Shaping a nanobody against an integrase family protein

The target, an integrase family protein from Pseudomonadota: MKTLSHSLEDYLALRRALGFKMNDAQRLLSRFLVFLEQQGSAHITSELALQWATQSPTTSPAEGARRLTLVRGFARFRAAIDPQTQIPAIGLLSARPPSVSG

The starting binder, a nanobody of 118 residues: QVQLVESGGGLVRPGGSLRLSCAASGSSIDDYVMGWYRQAPGKQRELVARILDERDTIYADSVKGRFTISRDNAKNAVYLQMNSLKPEDTAVYYCNAIDLFKLNKKYWGQGTQVTVSS

Structure prediction before any mutation:
Amino acid sequence: MKTLSHSLEDYLALRRALGFKMNDAQRLLSRFLVFLEQQGSAHITSELALQWATQSPTTSPAEGARRLTLVRGFARFRAAIDPQTQIPAIGLLSARPPSVSG
Amino acid sequence: QVQLVESGGGLVRPGGSLRLSCAASGSSIDDYVMGWYRQAPGKQRELVARILDERDTIYADSVKGRFTISRDNAKNAVYLQMNSLKPEDTAVYYCNAIDLFKLNKKYWGQGTQVTVSS
Repeated sequence: MKTLSHSLEDYLALRRALGFKMNDAQRLLSRFLVFLEQQGSAHITSELALQWATQSPTTSPAEGARRLTLVRGFARFRAAIDPQTQIPAIGLLSARPPSVSG
Repeated sequence: QVQLVESGGGLVRPGGSLRLSCAASGSSIDDYVMGWYRQAPGKQRELVARILDERDTIYADSVKGRFTISRDNAKNAVYLQMNSLKPEDTAVYYCNAIDLFKLNKKYWGQGTQVTVSS
């Protein structure tokens, strides 16, 4: 089975062939793969995607949603060769609005 | 197999605006790169705009700053907002879908006429 890194290279190459630069996607998804390794996971999971997307206190809700959108696209691609892939659901970040001060 | 139907074309004065819509059916557009092409009489079909997602877009130089492509995956639709229209924008506009998982599979709509004239 291809490594997650090799899958990411293939994922980006397909989109670059259509003219998209994919520099931000490469940067962010590479960081996500490092996070997965640090957590000891060989597979994309919805829980780890959510943890990574919301781990930094400086990550805005909009940036968190963007991170989950990027992971979701890559996870759909990875799922073709790794049946243990979990694809983060749309709405995972805000399944129920919390009460917040401020 | 995705089917694409364009709408929103028409006759407009120079400087005016139109919004083209492309309704997709048969498949979700989530897995497609969506685009708009145009073909003027006697010319080859040319790329106008292409969108992967809201942050990854490509525009022909001739339309940059005037046209905006967008997609709404929930409605399975793609749009082209055309502002500051010029007579040179007169063409048949085609919606296009490129399958990201089935290498080089491309799908086309039947087109909608845009005419920019005084």

Residues are numbered sequentially along each chain, without an antibody numbering scheme. The target site is mostly helical, with greasy side chains such as L18 and F77 among the arginines R15, R66 and R76, and a loop carrying G19, F20 and M22. The nanobody meets R76 with CDR1, the loop with CDR2, and R15, L18 and F77 with CDR3.

Every structure and outcome here is computed, and none is measured. Mutations are always in the binder, and each variant is compared with the working design, the best so far.

1. In which direction do L52G and I58R push binding? Prediction: steeply downward. In CDR2, L52 rests against the target's R15, F20 and M22, and I58 against G19 and F20. The variant cannot be placed reliably, perhaps because glycine removes a side chain while arginine brings charge to a greasy patch. We keep the starting design.

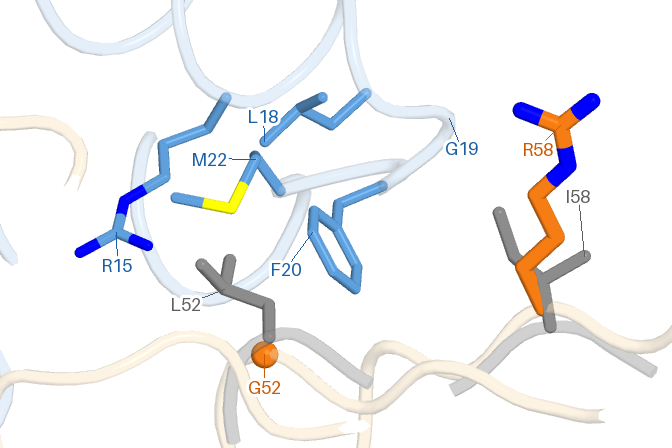
L52G and I58R beside the target's R15, G19, F20 and M22, with old side chains gray, new ones orange and target residues blue. Dashes in these pictures mark polar contacts in a single prediction; the description keeps to bonds found in a majority of the models.

2. If we make V33L and I98L, do we lose affinity? Prediction: yes, a great deal. V33 in CDR1 and I98 in CDR3 both lean on the target's L18, and V33 also meets F20. No dependable pose emerges with the leucines. Both are still hydrophobic, so shape may matter here as much as greasiness.

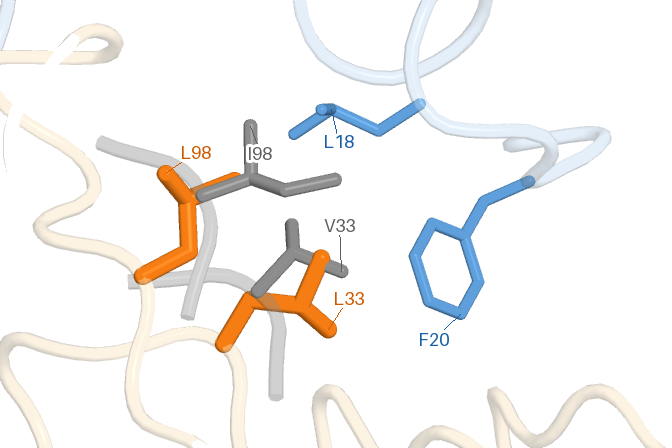
V33L and I98L beside the target's L18 and F20.

3. Do T57K and I58S improve recognition of the target? Prediction: no, recognition worsens. In CDR2, T57 only grazes the target's F20, whereas I58 lies against G19 and F20. The new pose is uncertain, but a small polar serine plausibly covers that loop poorly, and the lysine may contribute to the loss.

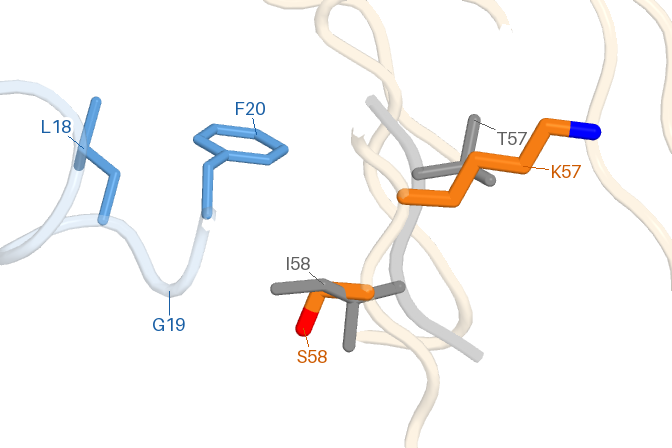
T57K and I58S near the target's L18, G19 and F20.

4. Do V33W and L52W make a weaker binder? Prediction: yes, much weaker. The original valine and leucine share the target's F20. Two tryptophans may overcrowd it, though without a trustworthy pose this remains an inference.

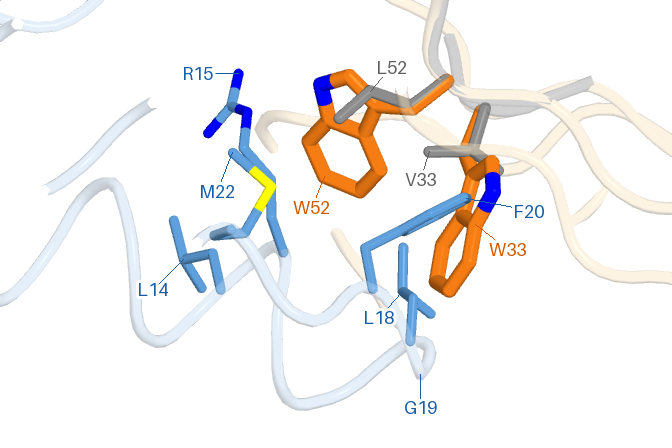
V33W and L52W, laid onto the earlier design's pose, near the target's R15, L18, F20 and M22.

5. Should the R50T, L100M variant count as a downgrade? Prediction: yes, a large one. R50 in CDR2 hydrogen-bonds to the backbone of the target's L18 and touches F20, while L100 in CDR3 lies against R15. The variant finds no convincing pose. Threonine is probably too short to reach that backbone, but methionine's share is unknown.

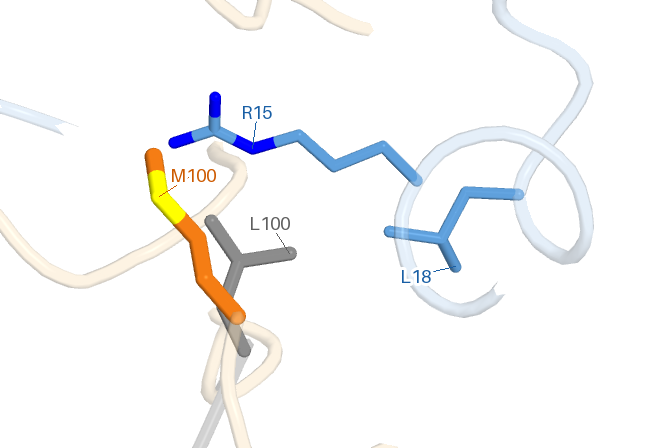
L100M beside the target's R15 and L18.

6. Are R50Y and I58Y together affinity-enhancing, affinity-reducing or neutral? Prediction: strongly affinity-reducing. Both original residues touch the target's F20, and the model cannot settle where the variant sits. Rigid rings may fit badly here, and tyrosine is unlikely to reproduce arginine's hydrogen bond to L18.

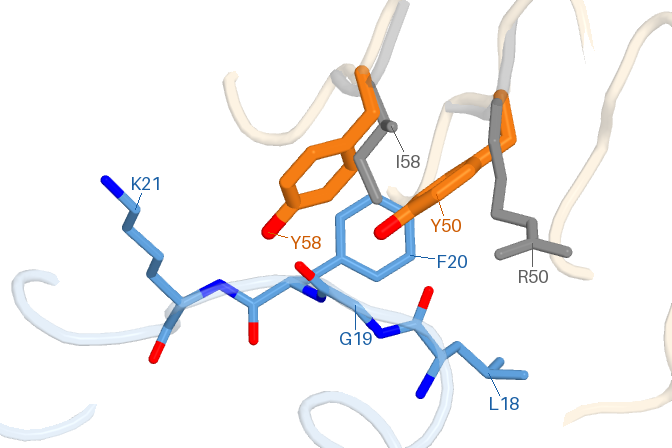
R50Y and I58Y, laid onto the earlier design's pose, beside the target's L18, G19, F20 and K21.

7. Which way do D30L and R55Y move binding? Prediction: upward. In CDR1, D30 hardly reaches the target's R76, but leucine nestles against both R76 and I90. In CDR2, R55 holds a positive charge close to the target's R66, whereas tyrosine keeps the contact without the repulsion and adds T69. The binder's D53 also gains T69 and its framework N73 gains I90, though R50 lets go of F20. Either mutation could explain the gain, and both enter the working design.

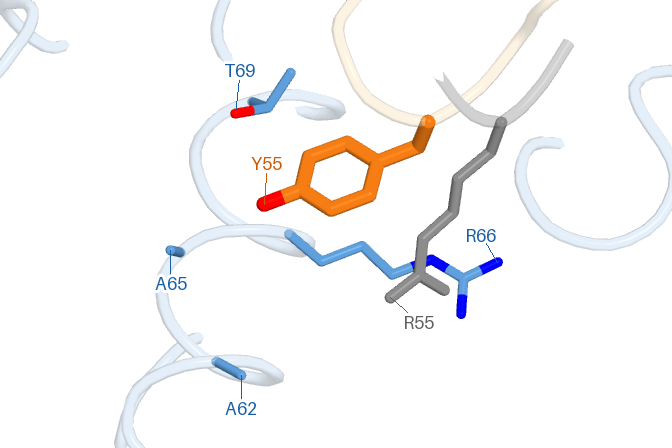
R55Y beside the target's A62, A65, R66 and T69.

8. Do L30E and L52W cost us affinity? Prediction: yes, affinity falls. E30 forms a salt bridge with the target's R76 but gives up I90, as does the binder's N73. W52 trades the target's M22 for Y11 and L18. Elsewhere, the binder's D56 pairs with R15 while L100 loses it. The new salt bridges apparently do not repay the lost packing or the added bulk.

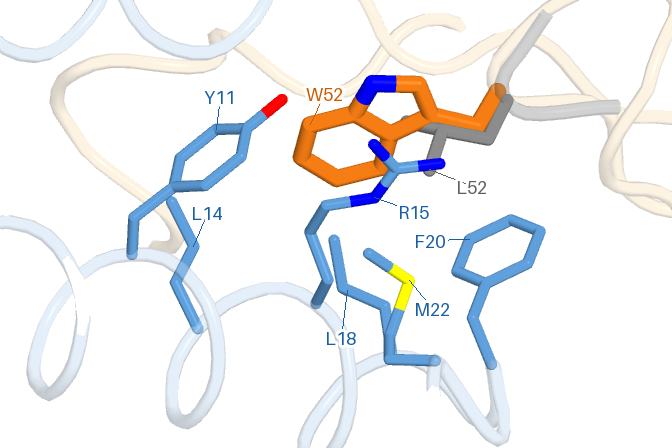
L52W among the target's Y11, R15, L18, F20 and M22.

9. Is the target better recognized with Y55E and L100G? Prediction: no, recognition worsens. Glutamate looks like a natural partner for the target's R66, yet it scarcely touches it and loses tyrosine's contact with T69. G100 only skims L14 and R15, where leucine pressed on R15. Both positions give up packing, the likely cost.

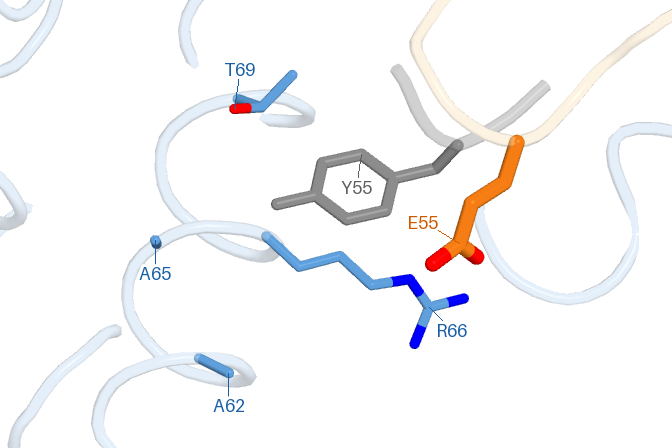
Y55E beside the target's A62, A65, R66 and T69.

10. Might L52A and I58L weaken the binder? Prediction: no, they strengthen it. A52 still reaches the target's R15 and F20 but releases M22, and L58 covers G19 and F20 as isoleucine did. The binder's L100 eases off R15. These contacts do not explain the gain, although a smaller residue may let CDR2 sit more comfortably. Both mutations join the working design.

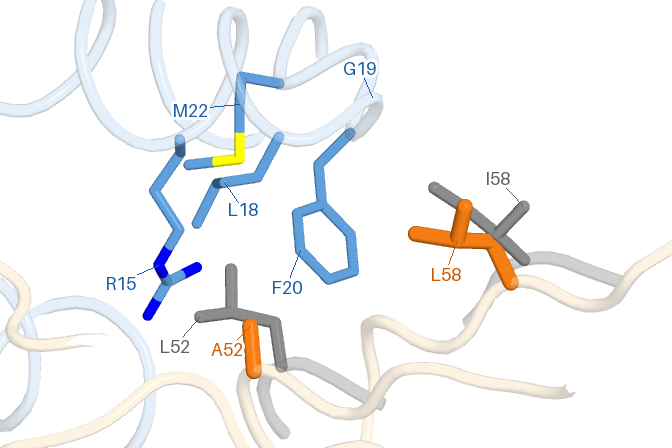
L52A and I58L beside the target's R15, G19, F20 and M22.

11. Is the L30W, L103E variant a step down from the working design? Prediction: yes, a long step down. W30 keeps the target's I90 but loses R76. In CDR3, L103 lies on the target's L14 and L18, while glutamate finds no lasting partner. Other contacts shift both ways. A charge beside two leucines is a plausible liability, as is the bulky tryptophan.

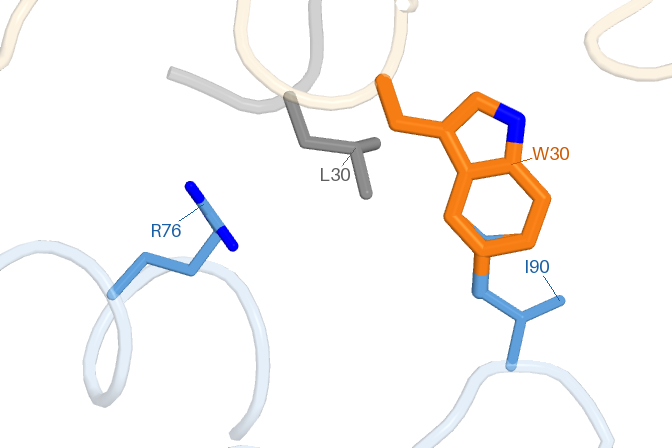
L30W beside the target's R76 and I90.

12. How should we classify S28R with Y55F: enhancing, reducing or neutral? Prediction: affinity-reducing. In CDR1, S28 just brushes the target's R76, and arginine puts a like charge next to it. F55 keeps tyrosine's contacts with R66 and T69, while the binder's F101 loses the target's A80. Repulsion is the readier explanation, but the missing hydroxyl may matter too.

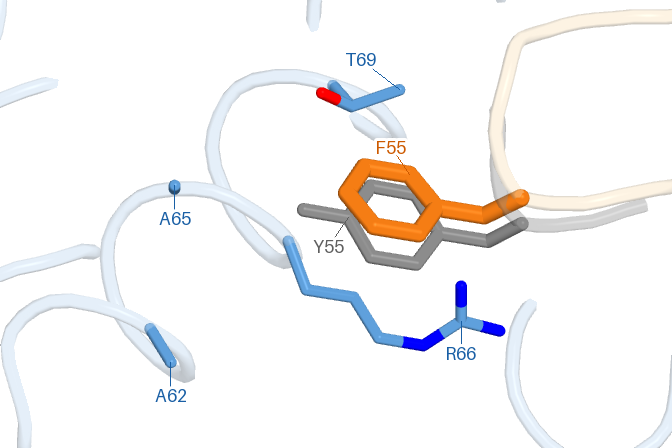
Y55F beside the target's A62, A65, R66 and T69.

13. In which direction do L30I and L100Y push binding? Prediction: sharply downward. Isoleucine, branching nearer the backbone, holds the target's R76 but misses I90. L100 lightly touches L14, R15 and F77, and tyrosine extends to Y11 and G73 without settling firmly anywhere. Wider reach seems a poor substitute for close fit.

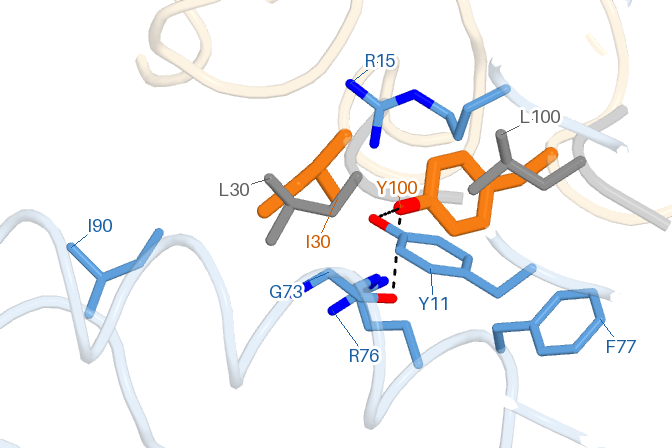
L30I and L100Y near the target's Y11, R15, R76, F77 and I90.

14. If we make R50Y and D53Q, do we lose affinity? Prediction: yes, it falls heavily. R50 hydrogen-bonds to the backbone of the target's L18, and D53 in CDR2 now forms a salt bridge with R15 and touches T69. No reliable pose remains. Neutral glutamine cannot form that bridge, so two polar anchors are probably lost at once.

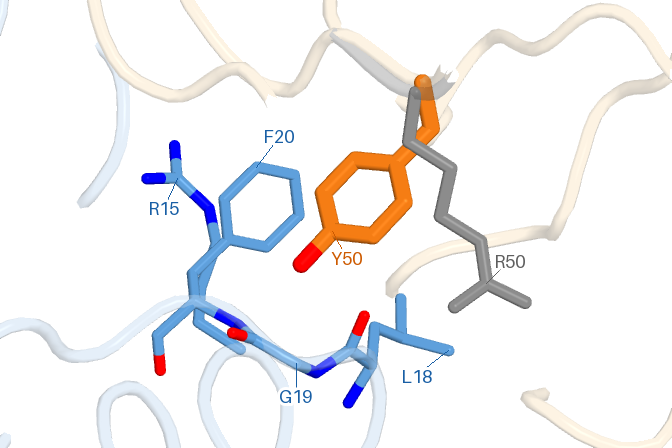
R50Y, laid onto the earlier design's pose, beside the target's R15, L18, G19 and F20.

15. Do L30A and D31A confer better recognition? Prediction: no, it declines. A30 loses the target's I90 and barely reaches R76, while A31 gives up aspartate's salt bridge to R76 and holds nothing steadily. The binder's L100 gains Y11 and L14, apparently too little to offset the loosening of CDR1.

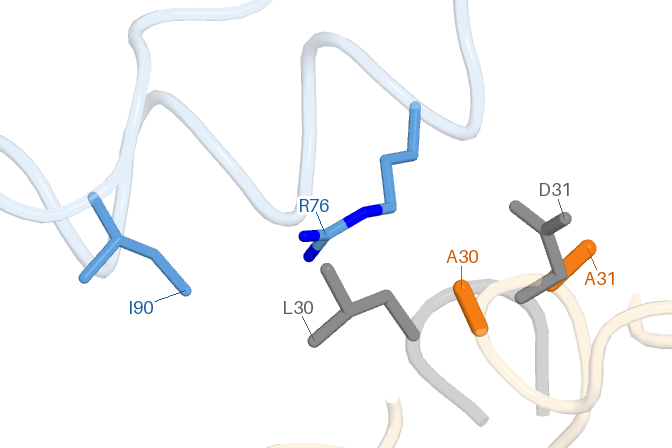
L30A and D31A beside the target's R76 and I90.

16. Would A52L and L58N give a weaker binder? Prediction: yes, a weaker one. The restored L52 regains the target's M22. N58 hydrogen-bonds to the backbone of G19 but abandons leucine's packing on G19 and F20, and the binder's R50 stops leaning on L18. One hydrogen bond may not replace hydrophobic cover, though the larger residue at 52 could also be responsible.

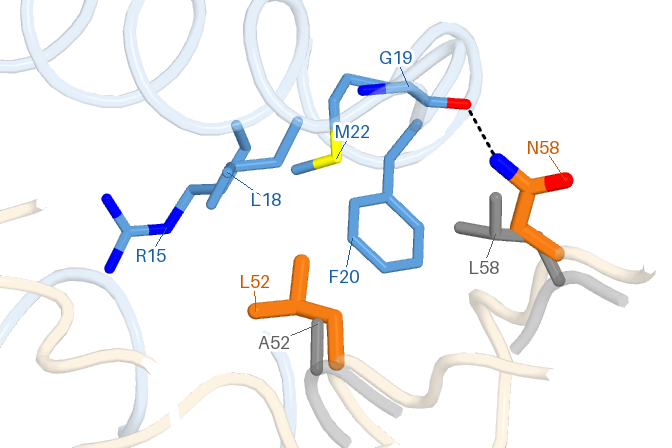
A52L and L58N beside the target's R15, G19, F20 and M22.

17. Should we consider F101L with L103G a downgrade? Prediction: no, a large upgrade. In CDR3, L101 keeps phenylalanine's contacts with the target's F77 and A80, while G103 retains only a faint touch on L14 in place of leucine's hold on L14 and L18. The binder's L100 now settles on Y11 and L14, and E54 hydrogen-bonds to T69, although A52 loses R15. Less bulk and glycine's flexibility may let the loop seat better, but neither mutation is tested alone. Both are carried forward.

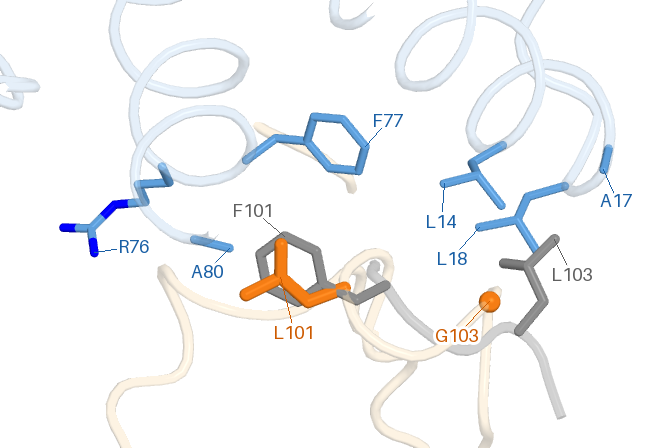
F101L and L103G near the target's L14, L18, F77 and A80.

The best design overall carries D30L, L52A, R55Y, I58L, F101L and L103G. It is predicted to bind far better than the start, with a confidently modelled interface.

Its sequence: QVQLVESGGGLVRPGGSLRLSCAASGSSILDYVMGWYRQAPGKQRELVARIADEYDTLYADSVKGRFTISRDNAKNAVYLQMNSLKPEDTAVYYCNAIDLLKGNKKYWGQGTQVTVSS

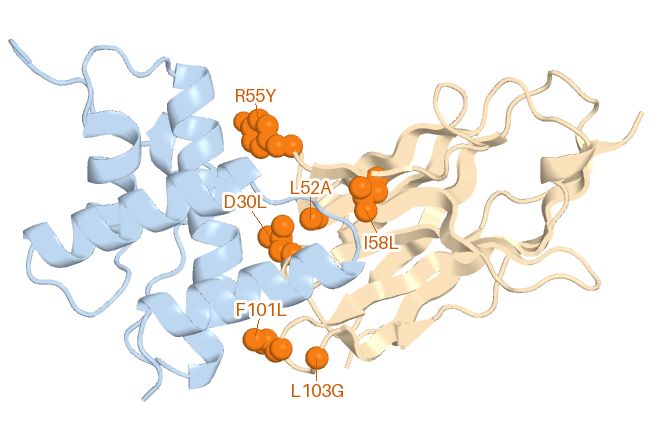
The whole final complex, with the target pale blue, the binder pale orange and side chains that differ from the start as orange spheres.

What does this target want? Since mutations come in pairs, the lessons about single positions are inferences. The predictions favor compact hydrophobic side chains around the target's L18 and F20: the binder's V33, I98, A52 and L58. They favor leucine at 100 and 101, covering the target's Y11, L14, R15, F77 and A80, with glycine at 103. Leucine at 30 spans the target's R76 and I90, and tyrosine at 55 lies across R66 and T69.

Polar anchors complete the modelled interface. The binder's D31 and D56 form salt bridges with R76 and R15, its R50 and N104 hydrogen-bond to the backbone of L18 and L14, and its E54 bonds to T69.

The predictions disfavor replacing R50, placing large rings at 30, 33, 52, 58 or 100, and putting polar residues at 58 or glutamate at 103. They also argue against positive charge beside the target's R66 and R76, and against trading close packing for an acid simply because an arginine is nearby.